# Nanobody swaps against a halobacterial output domain

A loop phenylalanine flanked by two aspartates was the most distinctive residue of this site, which also took in a neighbouring strand. The target was an archaeal halobacterial output domain-containing protein.

Target sequence: MEADELQEMLEANGELMVAVADFDQPLELHLHDAEIDEESVRLELTDGVLTFEIDAVTGAWQHTHSLADLGLE

Starting nanobody: EVQLVESGGGLVQPGRSLTLSCAASGFTVEFNGMGWYRQAPGKQRELVAAIRSTITYYADSVKGRFTISRDNAKNSIYLQMNSLRPEDTALYYCAKTERRFSLIHRESNYKYWGQGTQVTVSS

The predicted pose of the binder on its target:
């Protein structure tokens, strides 16, 4: 994924779910906790920073509502 | 059998450097999540640095001073510790996640632990 595309999606949504190669769970990015460069993403966590390559991002999506949030479960 | 053996700890003066080593057997470090944890007396164990493929984690307290690295040929990981401070004094553990693709920044994902190597930073 390209850095500009990821940044635009994050800015548009305030938060973003990303799939990262080599992980079996997605990461949640928030606009103020993620620094996106041309080569890498630095994700600020409670006590440290997780860094991964932009090229490791295999998918990105917004999860704005769940069935529970809408009362449908 | 998974085994992790740490070495390289010792007594050093503030501002000096140490390199910790973790020799692994029973699995390939190249394809697994690996981390360095430390625990000082009376404190909770904390993740210092972790690596999986090209993904890295560093605790805020060590960022810019410590570097994790991996040598696939020696099936080992290392922790280069520069500009050591008294607050870095702790027992340092090498650890491996239970599954290959587990998130590396969560302690609950780490199942296999070494015996630890003591680092003491004192004048």
């Amino acid at each position: 994924m390209e850095a500009d595309e990821l940044q635009e999606m994050l800015e548009a949504n305030g938060e973003l779910m990303v799939a990262v190669a080599d992980f079996d769970q997605p990461l949640e990015l928030h606009l103020h906790d993620a620094e996106i460069d041309e080569e890498s993403v630095r994700l600020e966590l409670t006590d440290g920073v997780l860094t991964f390559e932009i090229d490791a991002v295999t998918g990105a999506w917004q999860h704005t509502h769940s069935l529970a949030d809408l009362g449908l479960e | 059998e998974v085994q992790l053996v740490e070495s390289g700890g010792g007594l050093v003066q503030p501002g000096r450097s140490l390199t910790l080593s973790c020799a692994a057997s029973g699995f390939t470090v190249e394809f697994n999540g690996m981390g360095w944890y430390r625990q000082a007396p009376g404190k909770q164990r904390e993740l210092v640095a972790a690596i999986r493929s090209t993904i890295t984690y560093y605790a805020d307290s060590v960022k810019g001073r410590f570097t994790i690295s991996r040598d696939n040929a020696k099936n080992s990981i290392y922790l280069q510790m520069n500009s050591l401070r008294p607050e870095d004094t702790a027992l340092y553990y090498c650890a491996k996640t239970e599954r290959r693709f587990s998130l590396i920044h969560r302690e609950s994902n780490y199942k296999y632990w070494g015996q630890g190597t003591q680092v003491t930073v004192s004048s």

Numbering runs sequentially along each chain, not by an antibody scheme. Every structure and binding outcome here was predicted, and none was measured.

In the starting model, the nanobody's CDR2 paired backbone to backbone with target Val49 and Thr51, while CDR3 lay against the loop carrying Asp22, Phe23 and Asp24. All swaps were in the nanobody.

## Tyr57Ser and Tyr58Leu

In CDR2, Tyr57 rested on target Leu45, Gly48 and Leu50 and hydrogen-bonded to the Gly48 backbone, while Tyr58 paired its backbone with target Val49. Due to Tyr57Ser and Tyr58Leu, the predicted interaction was badly undermined. No reliable pose emerged. Serine probably could not replace the ring's packing, but the swaps were not tried separately.

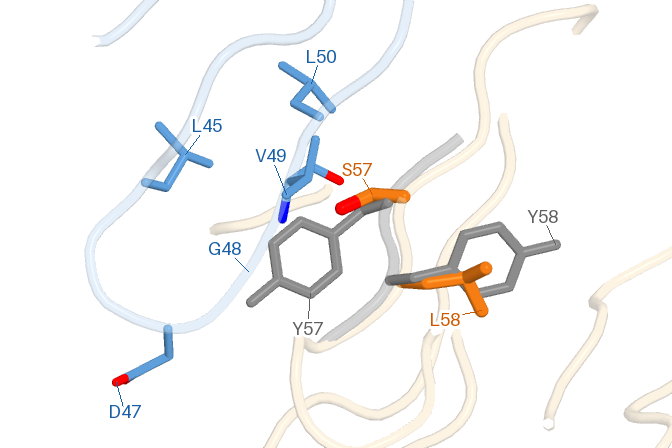
Tyr57Ser and Tyr58Leu laid onto the earlier pose near target Leu45, Gly48, Val49 and Leu50, with old side chains gray, new ones orange and target residues blue. Here and below, any dashes link polar atoms that lie close in one sampled model; the discussion ignores those that don't recur across predictions.

## Arg52Asn and Leu103Met

Arg52 in CDR2 formed a salt bridge with target Asp22, and Leu103 in CDR3 touched target Phe23, Gln25 and Leu27. Together, Arg52Asn and Leu103Met greatly weakened predicted binding. The nanobody could not be placed with confidence, leaving no contacts to show which swap was responsible.

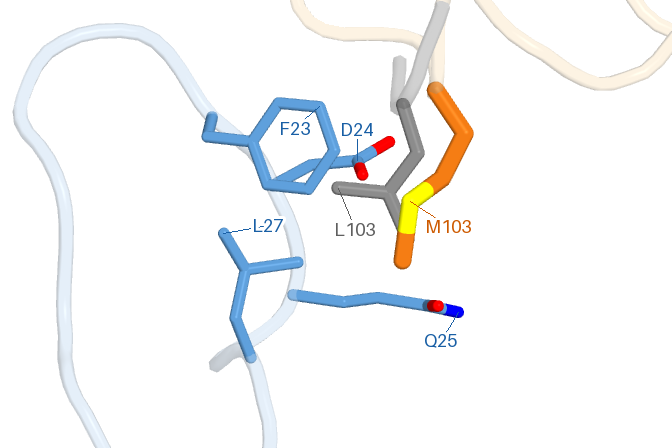
Leu103Met beside target Phe23, Asp24, Gln25 and Leu27.

## Arg52Leu

This design exchanged the arginine that bridged to target Asp22 for leucine. I'd call Arg52Leu a predicted winner, and it became the best design so far. Leu52 lay against both Asp22 and Phe23 of the target, and nanobody Ser53 gained packing against Asp22, though Phe101 lost its packing against target Asp24. Nonpolar contact with the phenylalanine was apparently worth more than the charge pair.

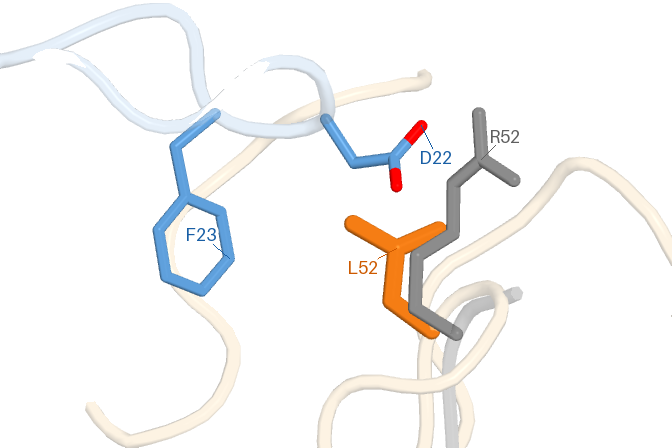
Arg52Leu beside target Asp22 and Phe23.

## Leu103Gln

With Leu52 carried forward, Leu103 touched target Phe23 and Gln25. After Leu103Gln, the modelled interaction was essentially undisturbed, and leucine stayed. Glutamine still met Phe23 and hydrogen-bonded to the Gln25 backbone, perhaps making up for lost nonpolar contact.

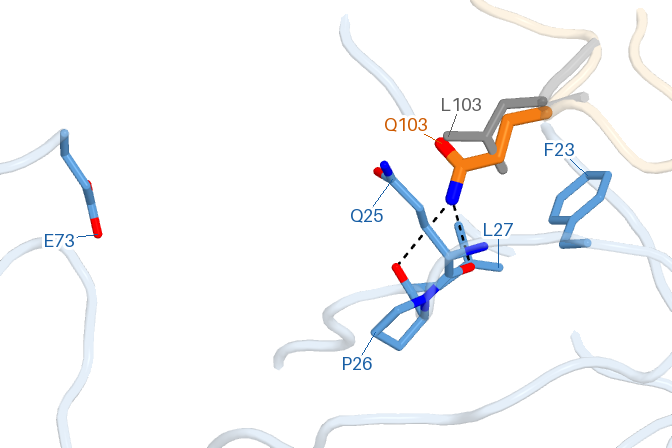
Leu103Gln among target Phe23, Gln25, Pro26 and Leu27.

## Ser102Trp

Ser102 in CDR3 only grazed target Phe23 and Asp24. Ser102Trp sharply weakened predicted binding and was dropped. Tryptophan made hardly any contact either, and nanobody Tyr57 actually gained contacts, so the interface did not explain the loss. The large ring may have strained the loop.

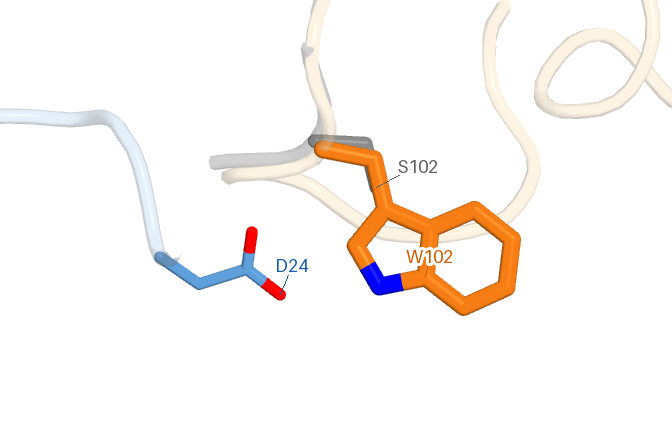
Ser102Trp near target Asp24.

## Ile104Asn

Ile104 in CDR3 sat against target Phe23 and Leu50. I'd call Ile104Asn a loser for predicted binding, and it was set aside. Asparagine found no lasting partner. Nanobody Arg100 and Phe101 made new contacts with the acidic loop, but Leu52 left target Phe23 and Ser53 left target Asp22. A polar amide probably suited this greasy patch poorly.

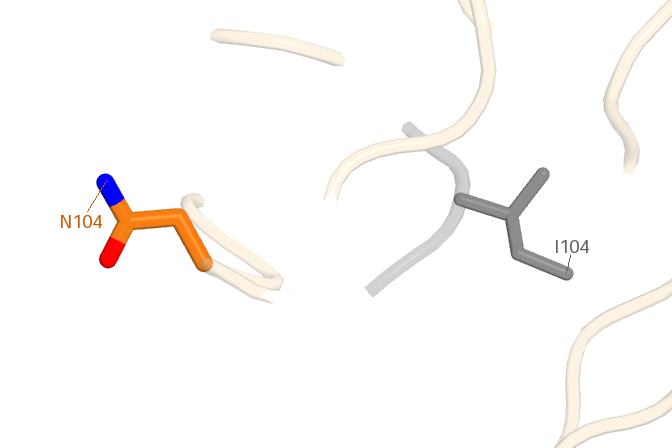
Ile104Asn, with the old nanobody laid onto the new pose and no target residue near enough to draw.

## Phe101Tyr and Ser102Gly

Phe101 in CDR3 leaned on target Asp22 and shared a backbone hydrogen bond with Asp24, while Ser102 skimmed the same loop. Due to Phe101Tyr and Ser102Gly, the predicted interaction was reinforced, and both joined Leu52 in the best design so far. Tyr101 kept the bond and spread across target Asp22, Phe23 and Asp24, whereas Gly102 made little contact. Either the wider packing or glycine's flexibility could have helped.

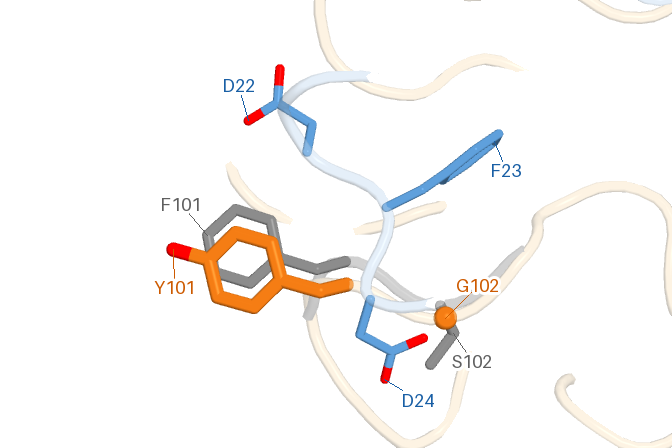
Phe101Tyr and Ser102Gly beside target Asp22, Phe23 and Asp24.

## Gly102Tyr

The new Gly102 merely brushed target Phe23 and Asp24. Gly102Tyr greatly weakened computed binding, so glycine stayed. There was no trustworthy pose to inspect, but together with tryptophan, the result suggested that this position accommodated aromatic rings poorly.

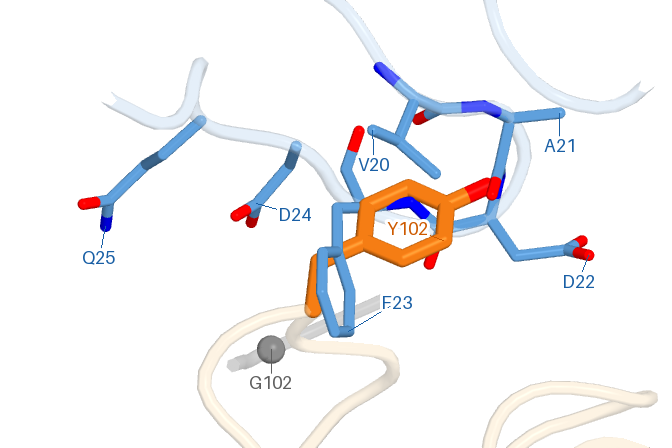
Gly102Tyr laid onto the earlier pose, near target Val20 through Gln25.

## Tyr101Val

Tyr101 covered target Asp22, Phe23 and Asp24 and bonded to the Asp24 backbone. I'd call Tyr101Val neutral for predicted binding, and it was not kept. Valine touched the same residues, suggesting the ring was dispensable. The Asp24 bond and nanobody Ser53's hydrogen bond to target Asp22 disappeared, perhaps offset by a new backbone bond from Gly102 to Asp22.

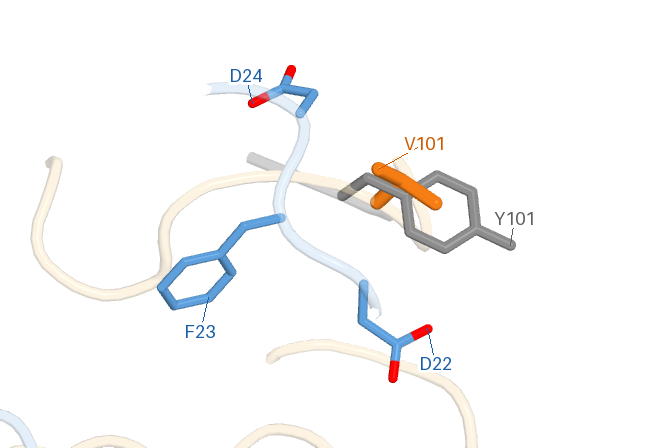
Tyr101Val beside target Asp22, Phe23 and Asp24.

## Tyr101Gly

This swap removed the side chain lying across target Asp22, Phe23 and Asp24 altogether. Due to Tyr101Gly, the modelled interaction was reinforced, and the best design so far now carried Leu52, Gly101 and Gly102. Gly101 retained only the backbone bond to target Asp24. No new contact explained the gain, though adjacent glycines may have let CDR3 settle with less strain.

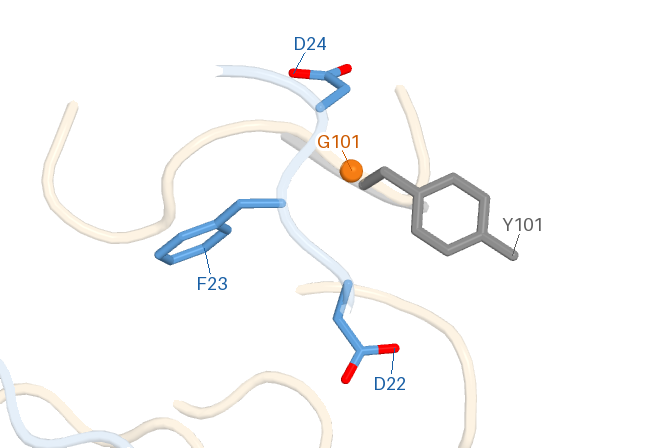
Tyr101Gly beside target Asp22, Phe23 and Asp24.

## Gly102Arg

Gly102 still had only glancing contact with target Phe23 and Asp24. Gly102Arg left predicted binding about unchanged and was not adopted. Arginine formed a salt bridge with Asp24. Size alone therefore seemed not to explain the aromatic results: a flexible chain may have fitted more easily, or the neighbouring Gly101 may have made room.

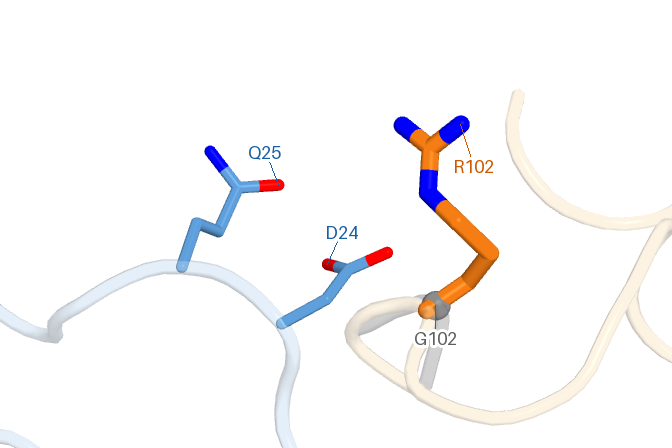
Gly102Arg near target Asp24 and Gln25.

## Thr56Ile

Thr56 in CDR2 paired its backbone with that of target Thr51. I'd call Thr56Ile neutral for modelled binding, and threonine stayed. Isoleucine kept the hydrogen bond, plausibly because both residues are beta-branched and comfortable in a strand.

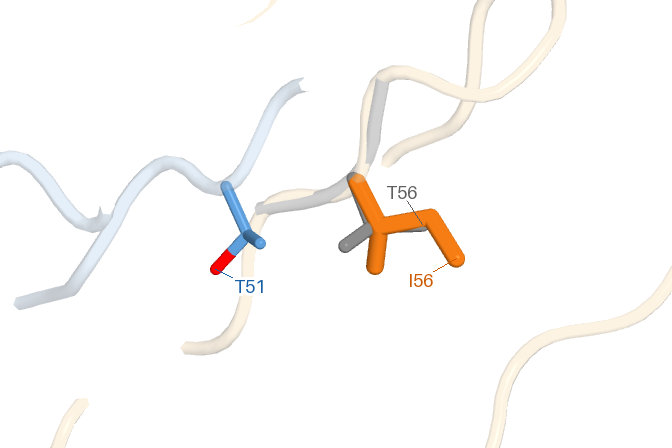
Thr56Ile beside target Thr51.

## Thr54Leu

Thr54 in CDR2 touched target Glu53 and hydrogen-bonded to it. With Thr54Leu, the predicted interaction was largely undisturbed, and the swap was not kept. Leucine preserved the packing without the bond, which suggested that the bond contributed little.

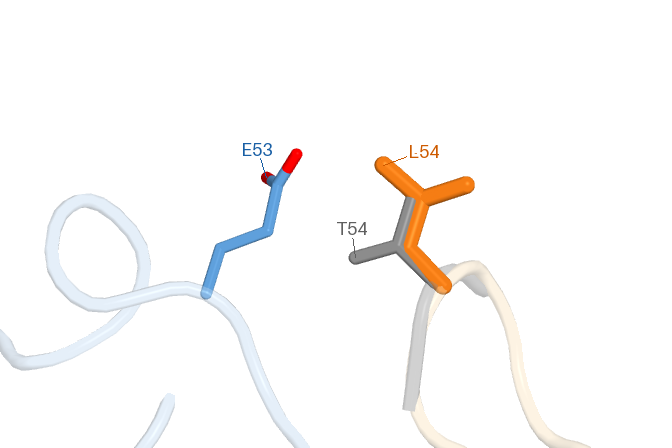
Thr54Leu beside target Glu53.

## Arg99Asn

Arg99 in CDR3 made a salt bridge with target Asp24. Arg99Asn left computed binding much the same, and arginine remained. Asparagine held no consistent contact with the target. The bridge may have barely repaid the cost of taking its charges out of water.

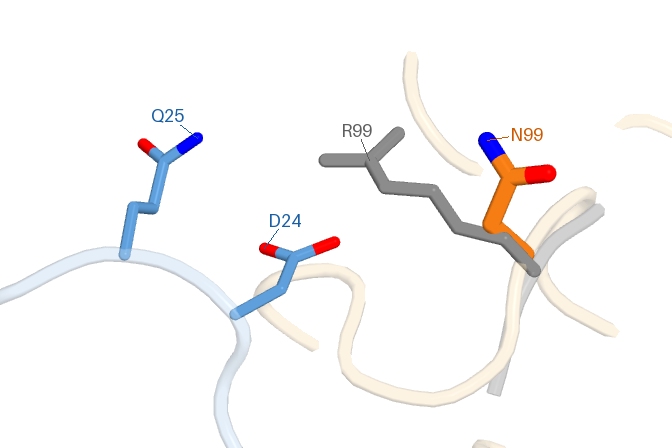
Arg99Asn near target Asp24 and Gln25.

## Thr56Ile and Leu103Pro

Thr56 bonded to the backbone of target Thr51, and Leu103 lay against target Phe23, Gln25 and Leu27. I'd call Thr56Ile with Leu103Pro a heavy loser for predicted binding, and neither was kept. Ile56 held its bond, but Pro103 no longer reached Leu27. Nanobody Leu52 also lost target Asp22, and Ile104 lost target Phe23. Since Thr56Ile alone had been neutral, proline was the likelier cause.

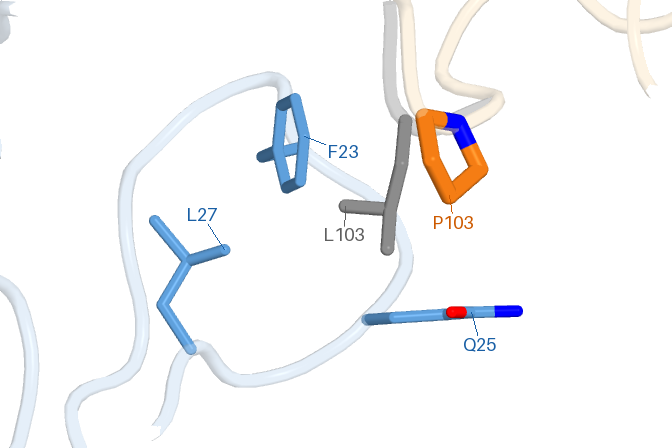
Leu103Pro beside target Phe23, Gln25 and Leu27.

## Leu103Pro

Here only Leu103 changed, from its place against target Phe23, Gln25 and Leu27. Due to Leu103Pro alone, the predicted interaction was severely undermined. Proline again missed Leu27, Leu52 lost target Asp22, and framework Lys63 came near the like-charged target Arg42. Glutamine had been tolerated without reaching Leu27, so I suspected that proline's constrained backbone distorted CDR3.

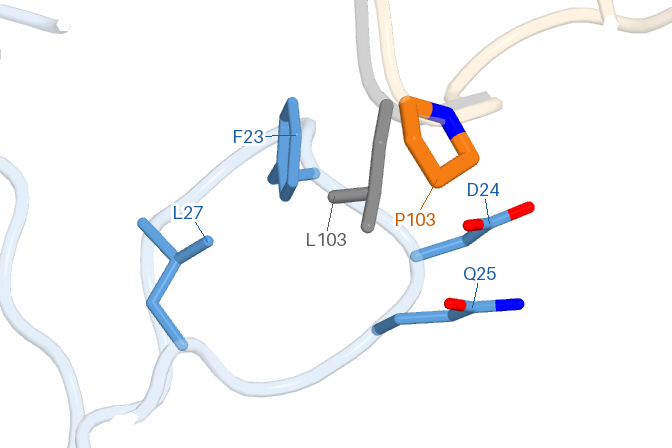
Leu103Pro among target Phe23, Asp24, Gln25 and Leu27.

## Arg52Leu, Phe101Gly and Ser102Gly together

The best design overall differed from the start by these three swaps, and its predicted binding was far better, with a confidently modelled interface.

Final nanobody: EVQLVESGGGLVQPGRSLTLSCAASGFTVEFNGMGWYRQAPGKQRELVAAILSTITYYADSVKGRFTISRDNAKNSIYLQMNSLRPEDTALYYCAKTERRGGLIHRESNYKYWGQGTQVTVSS

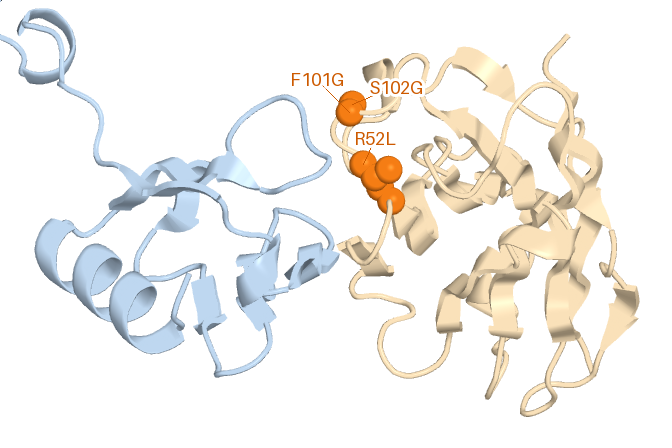
The final complex, with the target pale blue, the nanobody pale orange and the changed positions 52, 101 and 102 as orange spheres.

## What this target wanted

The predictions favored nonpolar side chains around target Phe23, supplied by nanobody Leu52, Ile55, Leu103 and Ile104, with both isoleucines also reaching target Leu50. Leucine outdid arginine at 52, and position 103 accepted glutamine as well as leucine.

The models also relied on backbone pairing, from nanobody Thr56, Tyr58 and Asp60 to target Thr51, Val49 and Asp47, while nanobody Tyr57 and His105 covered target Leu45. Ile55, Asp60 and His105 were never varied, so their roles rested on the structures alone.

Beside the acidic loop, the predictions favored glycines at nanobody 101 and 102, with a backbone bond from 101 to target Asp24. Adding or removing a salt bridge to that aspartate made little difference. They disfavored aromatic rings at 102, proline at 103, asparagine at 104, and the paired swaps Tyr57Ser with Tyr58Leu and Arg52Asn with Leu103Met.